Nanobody design against a Paragonimus integrase zinc-binding domain-containing protein

A lone phenylalanine, set on a strand near two leucines, was the only aromatic residue at this site on the integrase zinc-binding domain-containing protein of Paragonimus skrjabini miyazakii.

Target sequence: MEKLEEQIRNGWPDNARQVSEIIRPYFKVRDELTIDSGLVFRGERLVIPRAARKLTMQEVHRSHLGVGSCTRCAKNTVYWPGMTSHIKGFVSTCTVCKQYKTRQPNELLRNEHHPQMIASM

Starting nanobody, the first running best: QVQLQESGGGLVQAGGSLRLSCAASGIISNIIYMAWYRQTPGKQRERIAIILIFGYKSYVDSVKGRFTISRDDAKNTMYLQMNSLIPEDTAVYYCNLGIRSSGSLNHFWGRGTQVTVSS

Predicted structure:
């Protein structure tokens, strides 16, 4: 994350090849990136460092909802390159969800009634 | 209106331990992060520990392995467990909270608590 912050502060070159491999996935959204309190945002979404992405997907999917619901929850709050694809992969390999694949999810357990569920954590 | 109050500061001998608490009151929703900062006279405030919205924790190198940030969501309270304290840890410690509201990130700060580590 520090390398991304430095890149944002120093400005961006015209060519993605001129940034480090770790930063390069952010190049196409570079104009939307800001720093606030040592955190990086894409617009209003918190940019999640690579080390935190698995935990984030676990928390977004804790009620074992489908890909669409998990994606909507995450897009309101967080960002990282390839996030939608990663969430789809994470949900698709969930063993609990595989056990209930042929059954309608219980919409009463969707995370919409936990506005500070994860935020209050 | 969110208000933060730190407690648990004081004087401790080097090698000792101390636990800071930060109680949050008011309307608290859409928390993006919770953090601890510290400041010594003449220097800028430094963020030393942070918890992100989904529970990811991060620390600066100078405290990693010695300090642990945690939270109790039922009490709206954040903690900093400080072990193996050294005189260089002497500072005013501030808790900090970021809340997203109406498309903006709003930052709230406590008044600070003094930690003094004697050799």
């Amino acid at each position: 994350m520090e390398k991304l912050e430095e890149q944002i502060r120093n400005g961006w070159p015209d060519n993605a090849r001129q940034v480090s491999e770790i930063i390069r996935p952010y190049f196409k959204v570079r104009d939307e990136l800001t720093i606030d309190s040592g955190l990086v945002f894409r617009g209003e979404r918190l940019v999640i460092p690579r080390a935190a992405r698995k935990l984030t997907m676990q928390e977004v999917h804790r009620s074992h909802l489908g890909v669409g619901s998990c994606t909507r929850c995450a897009k309101n709050t967080v960002y990282w390159p390839g996030m939608t694809s990663h969430i789809k992969g994470f949900v698709s390999t969930c063993t609990v969800c595989k056990q209930y694949k042929t059954r309608q999810p219980n919409e009463l357990l969707r995370n919409e009634h936990h506005p500070q569920m994860i935020a209050s954590m | 209106q969110v208000q933060l109050q730190e407690s648990g500061g004081g004087l401790v001998q080097a090698g000792g331990s101390l636990r800071l608490s930060c109680a949050a009151s008011g309307i608290i929703s859409n928390i993006i992060y919770m953090a601890w900062y510290r400041q010594t006279p003449g220097k800028q405030r430094e963020r030393i520990a942070i918890i992100l919205i989904f529970g990811y924790k991060s620390y600066v190198d100078s405290v990693k392995g010695r300090f642990t940030i945690s939270r109790d969501d039922a009490k709206n309270t954040m903690y900093l467990q400080m072990n193996s304290l050294i005189p260089e840890d002497t500072a005013v410690y501030y808790c900090n909270l970021g809340i997203r509201s109406s498309g903006s990130l709003n930052h709230f700060w406590g008044r600070g608590t003094q930690v003094t580590v004697s050799s």

Numbering ran sequentially along each chain, without an antibody scheme. All structures and effects on binding came from computation, and none was measured.

After I31F and G103L, the binder was predicted to bind about as before. Its new Phe31 in CDR1 only grazed target Ala119, while Leu103 in CDR3 rested against target Glu44, which the glycine had merely brushed. The added contact brought no evident benefit, and neither edit was kept.

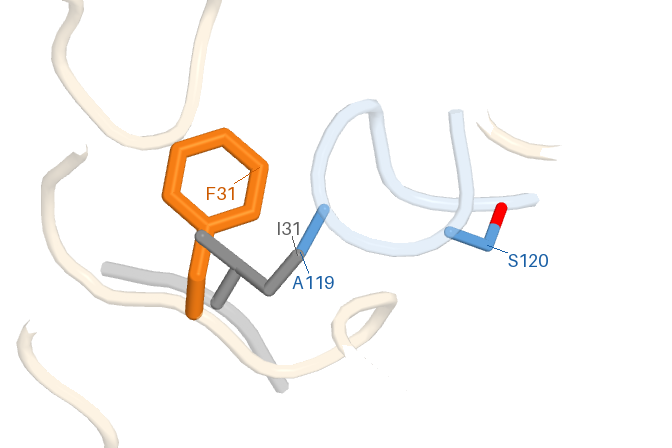
I31F beside target Ala119 and Ser120, with the old side chain gray, the new one orange and target residues blue. Throughout, dashed lines are the polar contacts of just the one model drawn; the description keeps to bonds found in a majority of the models.

The mutant with I50D and L105Q was flagged for a predicted affinity loss. Binder Ile50 had lain against target Leu39, and binder Leu105 against target Asp36 and Phe41. Neither polar replacement held a steady contact and the pose shifted, suggesting that this largely hydrophobic strand surface preferred nonpolar partners.

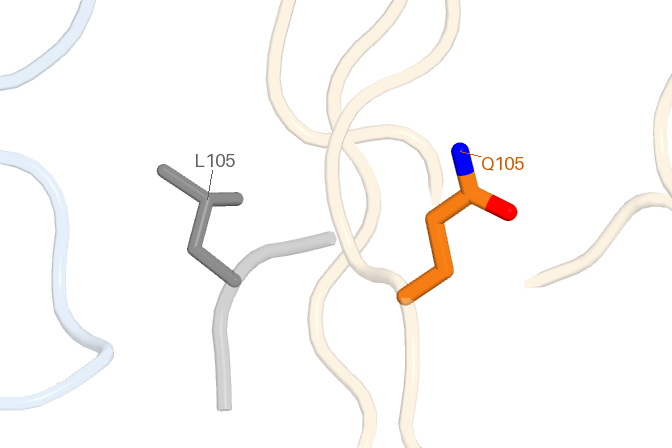
L105Q, with the old binder laid onto the new pose and no target residue near enough to draw.

Model output for I28F and F54K indicated severely impaired binding. Binder Ile28 had lacked a steady contact, but Phe54 in CDR2 had nestled among target Thr56, Glu59, Val60, Val78 and Met117. The mutant could not be placed reliably. A charge in that partly hydrophobic pocket was the likelier cause, though the edits were not separated.

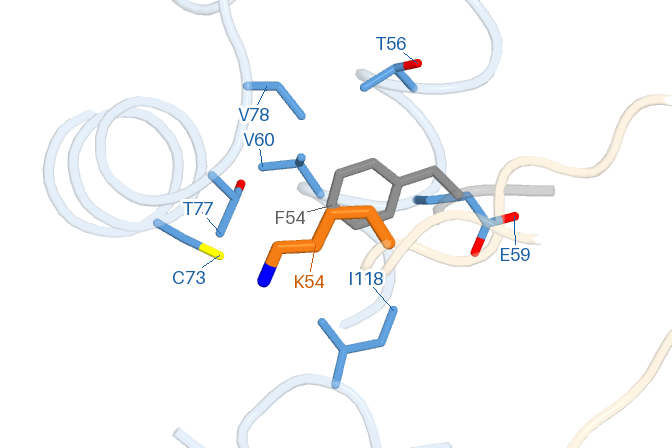
F54K amid target Thr56, Glu59, Val60 and Val78.

For the binder carrying Y33R and F54L, predicted association was strongly disfavored relative to the running best. Again no trustworthy pose emerged. Binder Tyr33 in CDR1 had covered target Leu39, a poor partner for arginine, and leucine may have underfilled the space left by binder Phe54. Either lost ring could have mattered.

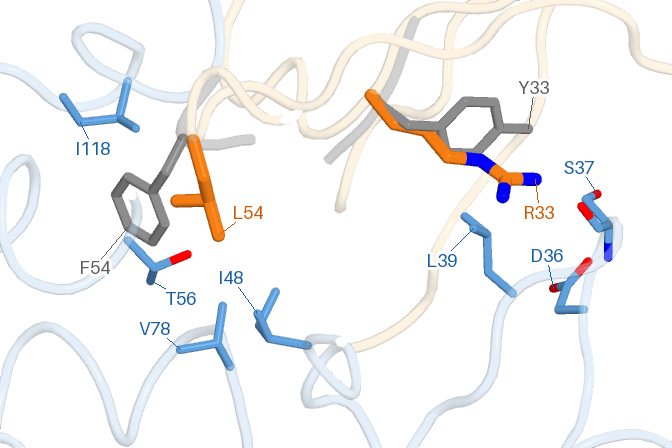
F54L and Y33R laid onto the earlier pose, near target Ser37, Leu39, Thr56 and Val78.

After S29T and Y56L, the binder was expected to bind more loosely. Its residue 29 held no steady contact in either form. Binder Tyr56 in CDR2 had spanned Ala51 and Ala52 on a target helix, whereas leucine reached only Ala52. The binder shifted, its Ile50 and Leu52 losing target Leu39 and Leu46. A flat ring probably covered the small alanines better.

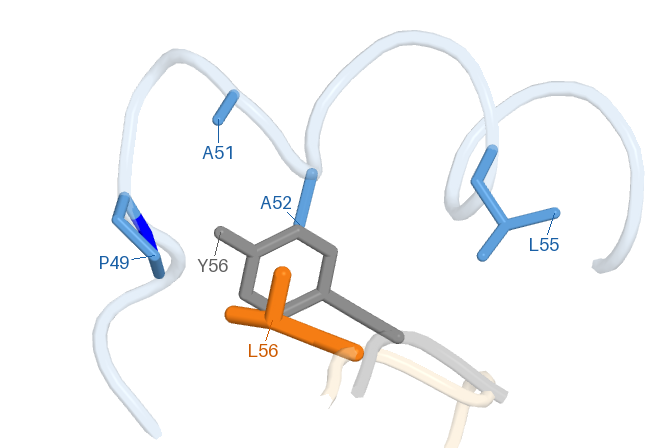
Y56L near target Pro49, Ala51, Ala52 and Leu55.

Y33F with Y56G drew a flag for a modelled drop in affinity. Binder Phe33 still met target Leu39, but Gly56 gave up the alanines and only skimmed target Leu55. In the altered pose, binder Arg100 formed a salt bridge with target Asp36, while binder His107 lost its hydrogen bond there and other strand contacts lapsed. The missing ring at 56 seemed the main cost.

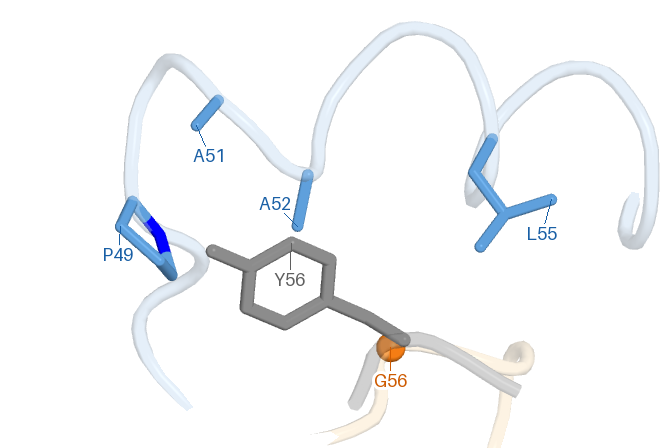
Y56G near target Pro49, Ala51, Ala52 and Leu55.

The model reported impaired binding for S29R and Y56K. Binder Arg29 reached target Gln116, but the pose moved and Lys56, like leucine, kept target Ala52 without Ala51. Length apparently did not substitute for a broad aromatic face.

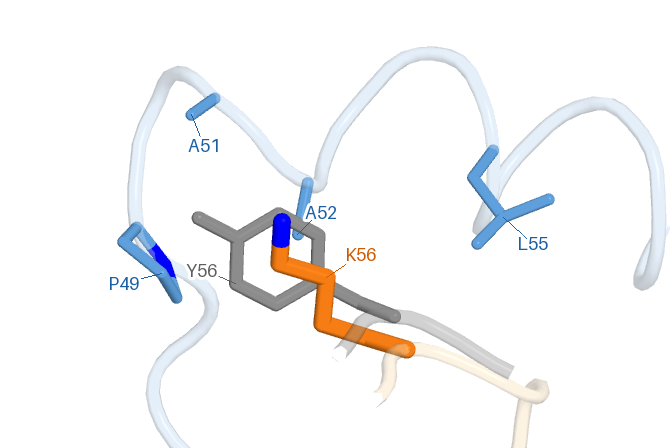
Y56K near target Pro49, Ala51, Ala52 and Leu55.

With I28V and R100K, computed association was on par with the running best. Binder residue 28 still had no steady partner. Lys100 in CDR3 stayed against target Glu44 but lacked arginine's hydrogen bonds to the backbone of target Glu44 and Asn76, so those bonds appeared dispensable.

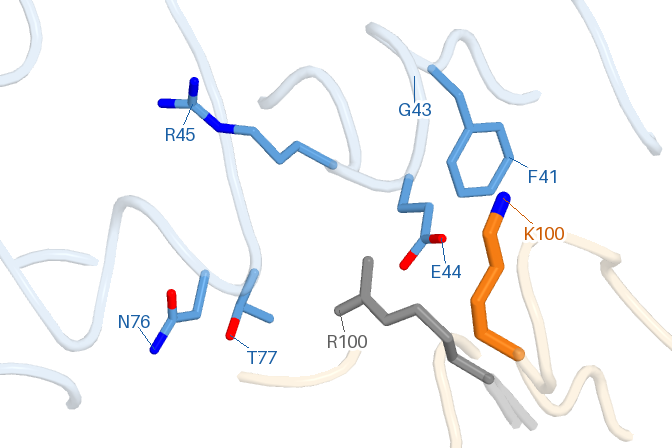
R100K beside target Phe41, Glu44 and Asn76.

After S29G and I53A, looser binding was predicted, leaving the starting design as the running best. Binder residue 29 remained unengaged. Ile53 in CDR2 had leaned on target Thr77, whereas alanine only brushed target Ile118 in a shifted pose, probably being too short to maintain that packing.

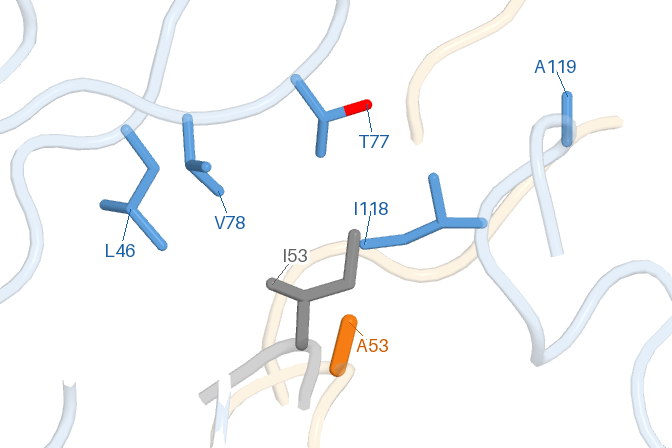
I53A near target Leu46, Thr77, Val78 and Ile118.

F54Y with N106E was flagged for a predicted affinity gain, and both edits entered the running best. The pose adjusted, with binder Tyr54 retaining target Thr56, Glu59, Val60 and Val78 but not Met117. Binder residue 106 made no steady contact before or after. A hydroxyl may have suited the pocket's polar members, but the contacts did not explain the gain or assign it to either edit.

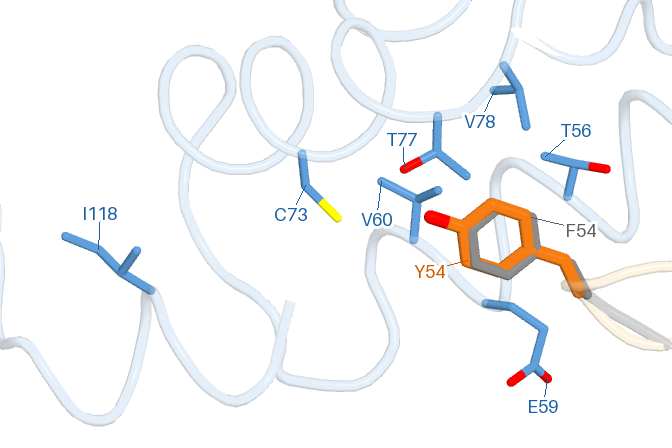
F54Y amid target Thr56, Glu59, Val60 and Val78.

Model output for N30T and L52I showed improved binding, and this mutant became the running best. Binder residue 30 had no stable partner either way. Ile52 in CDR2 met target Leu46 as leucine had, and binder Tyr33 gained packing against target Ser37. Branching nearer the backbone may have seated the loops better, although a contribution from Thr30 could not be excluded.

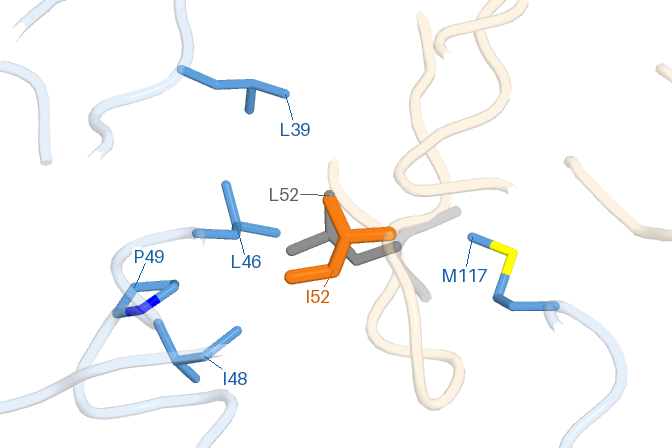
L52I beside target Leu39, Leu46 and Ile48.

For the mutant carrying Y33G and R100Y, modelled association was heavily disfavored. Binder Tyr33 had hydrogen-bonded to target Ser37 and pressed against it and Leu39, all of which glycine abandoned. Binder Tyr100 engaged target Phe41, Glu44 and the Gly43 backbone, where arginine had by then only grazed Glu44. Those additions apparently could not repay the loss at 33.

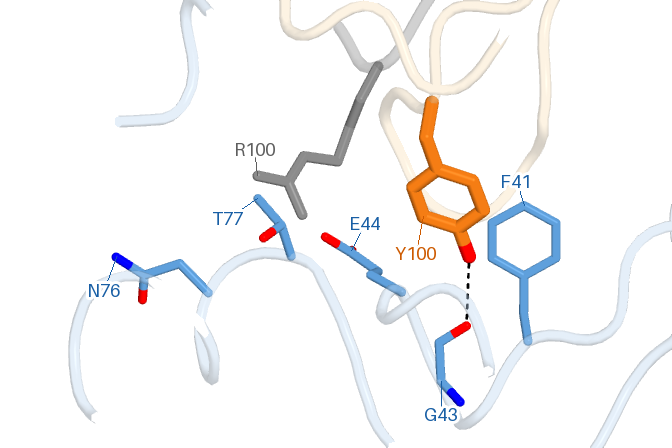
R100Y beside target Phe41, Gly43 and Glu44.

After I52T and I53G, the binder was expected to bind far more loosely. Its Thr52 still met target Leu46, but Gly53 let go of target Thr77. As the pose moved, binder Tyr54 gained a hydrogen bond to that threonine and binder Tyr56 lost target Ala51. Stripping hydrophobic bulk from adjacent positions plausibly undermined the seating of CDR2.

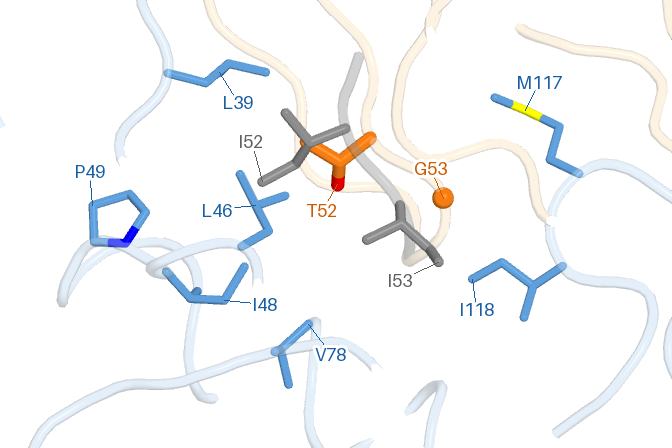
I52T and I53G near target Leu39, Leu46, Val78 and Met117.

The flag on I52Y and G55M was a large predicted affinity loss. Binder Tyr52 reached target Leu39 as well as Leu46, while Met55, like glycine, made only glancing contact. New hydrogen bonds formed elsewhere, but binder Ile32 and Tyr33 lost their packing against target Phe41 and Ser37. Extra bulk in CDR2 may have disturbed CDR1.

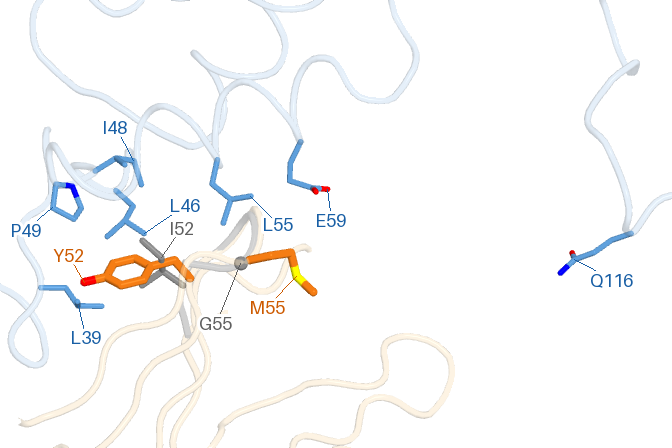
I52Y and G55M near target Leu39, Leu46, Leu55 and Glu59.

For I53F and Y54F, the model returned greatly impaired binding. Binder Phe53 spread beyond target Thr77 to Leu46, Val78 and Ile118, while binder Phe54 traded target Val78 for Met117. The pose shifted and binder Ile32 left target Phe41. Since phenylalanine at 54 had been workable earlier, crowding at 53 was a reasonable suspect, though the reversion may also have cost something.

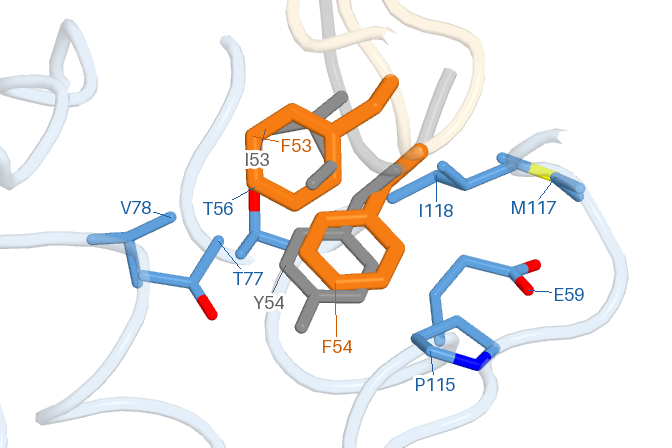
Y54F and I53F among target Thr56, Glu59, Thr77, Val78 and Ile118.

With I28M and Y33F, predicted association was level with the running best, which stayed unchanged. Binder residue 28 lost a faint touch on target Met121. Binder Phe33 kept target Leu39 but released Ser37, and binder His107 gained packing against target Asp36. The ring at 33 thus seemed more important than its hydroxyl.

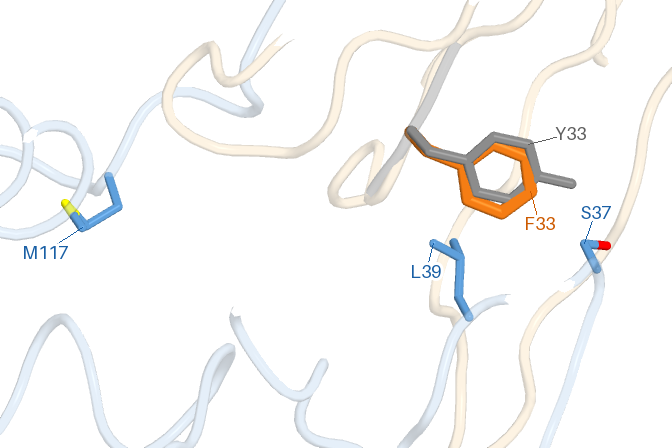
Y33F beside target Ser37, Leu39 and Met117.

After Y54G and Y56G, much looser binding was predicted. Binder Tyr54 had filled its pocket and Tyr56 had covered target Pro49, Ala51 and Ala52, whereas the glycines scarcely reached the target. The binder shifted, making new contacts with target Thr77 and Glu59 but losing CDR1 packing against target Phe41 and Ser37, consistent with the rings having anchored the pose.

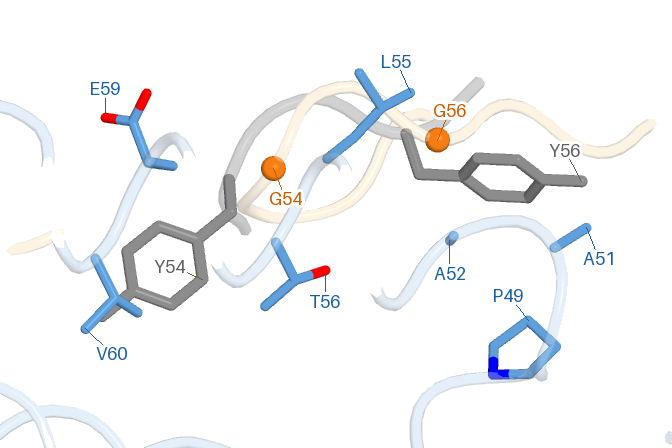
Y54G and Y56G near target Pro49, Ala51, Ala52, Thr56 and Val60.

The best design overall carried N30T, L52I, F54Y and N106E. It had a confidently modelled interface and was predicted to bind far better than the start.

Final sequence: QVQLQESGGGLVQAGGSLRLSCAASGIISTIIYMAWYRQTPGKQRERIAIIIIYGYKSYVDSVKGRFTISRDDAKNTMYLQMNSLIPEDTAVYYCNLGIRSSGSLEHFWGRGTQVTVSS

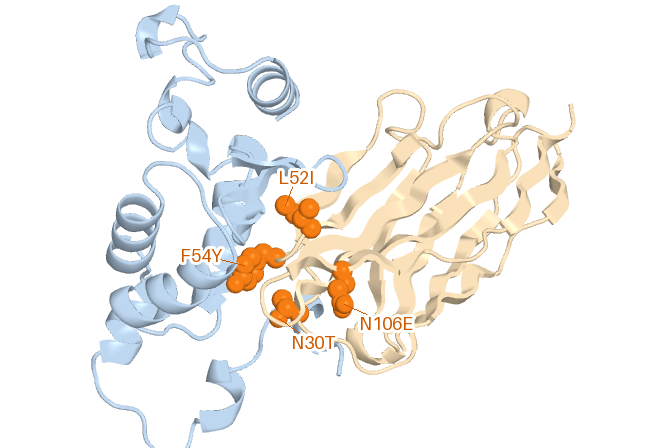
The final complex, with the target pale blue, the binder pale orange and side chains that differ from the start as orange spheres.

The predictions favored an interface carried by CDR2, although paired edits left each position's role an inference. They preferred an aromatic ring at binder 54, tyrosine in the best design, among target Thr56, Glu59, Val60 and Val78, and tyrosine at binder 56 across target Pro49, Ala51 and Ala52. Medium, branched hydrophobic side chains suited binder 50, 52 and 53, facing target Leu39, Leu46 and Thr77 respectively. Around that core, the favored designs kept a ring at binder 33 over target Leu39, and binder Ile32 and Leu105 against target Phe41.

Binder positions 28, 31 and 103 appeared tolerant, as did 100 toward lysine. The predictions disfavored mutants that removed the rings at 33, 54 or 56, put polar residues at 50 and 105, or made 52 or 53 smaller or larger, even when new contacts formed elsewhere.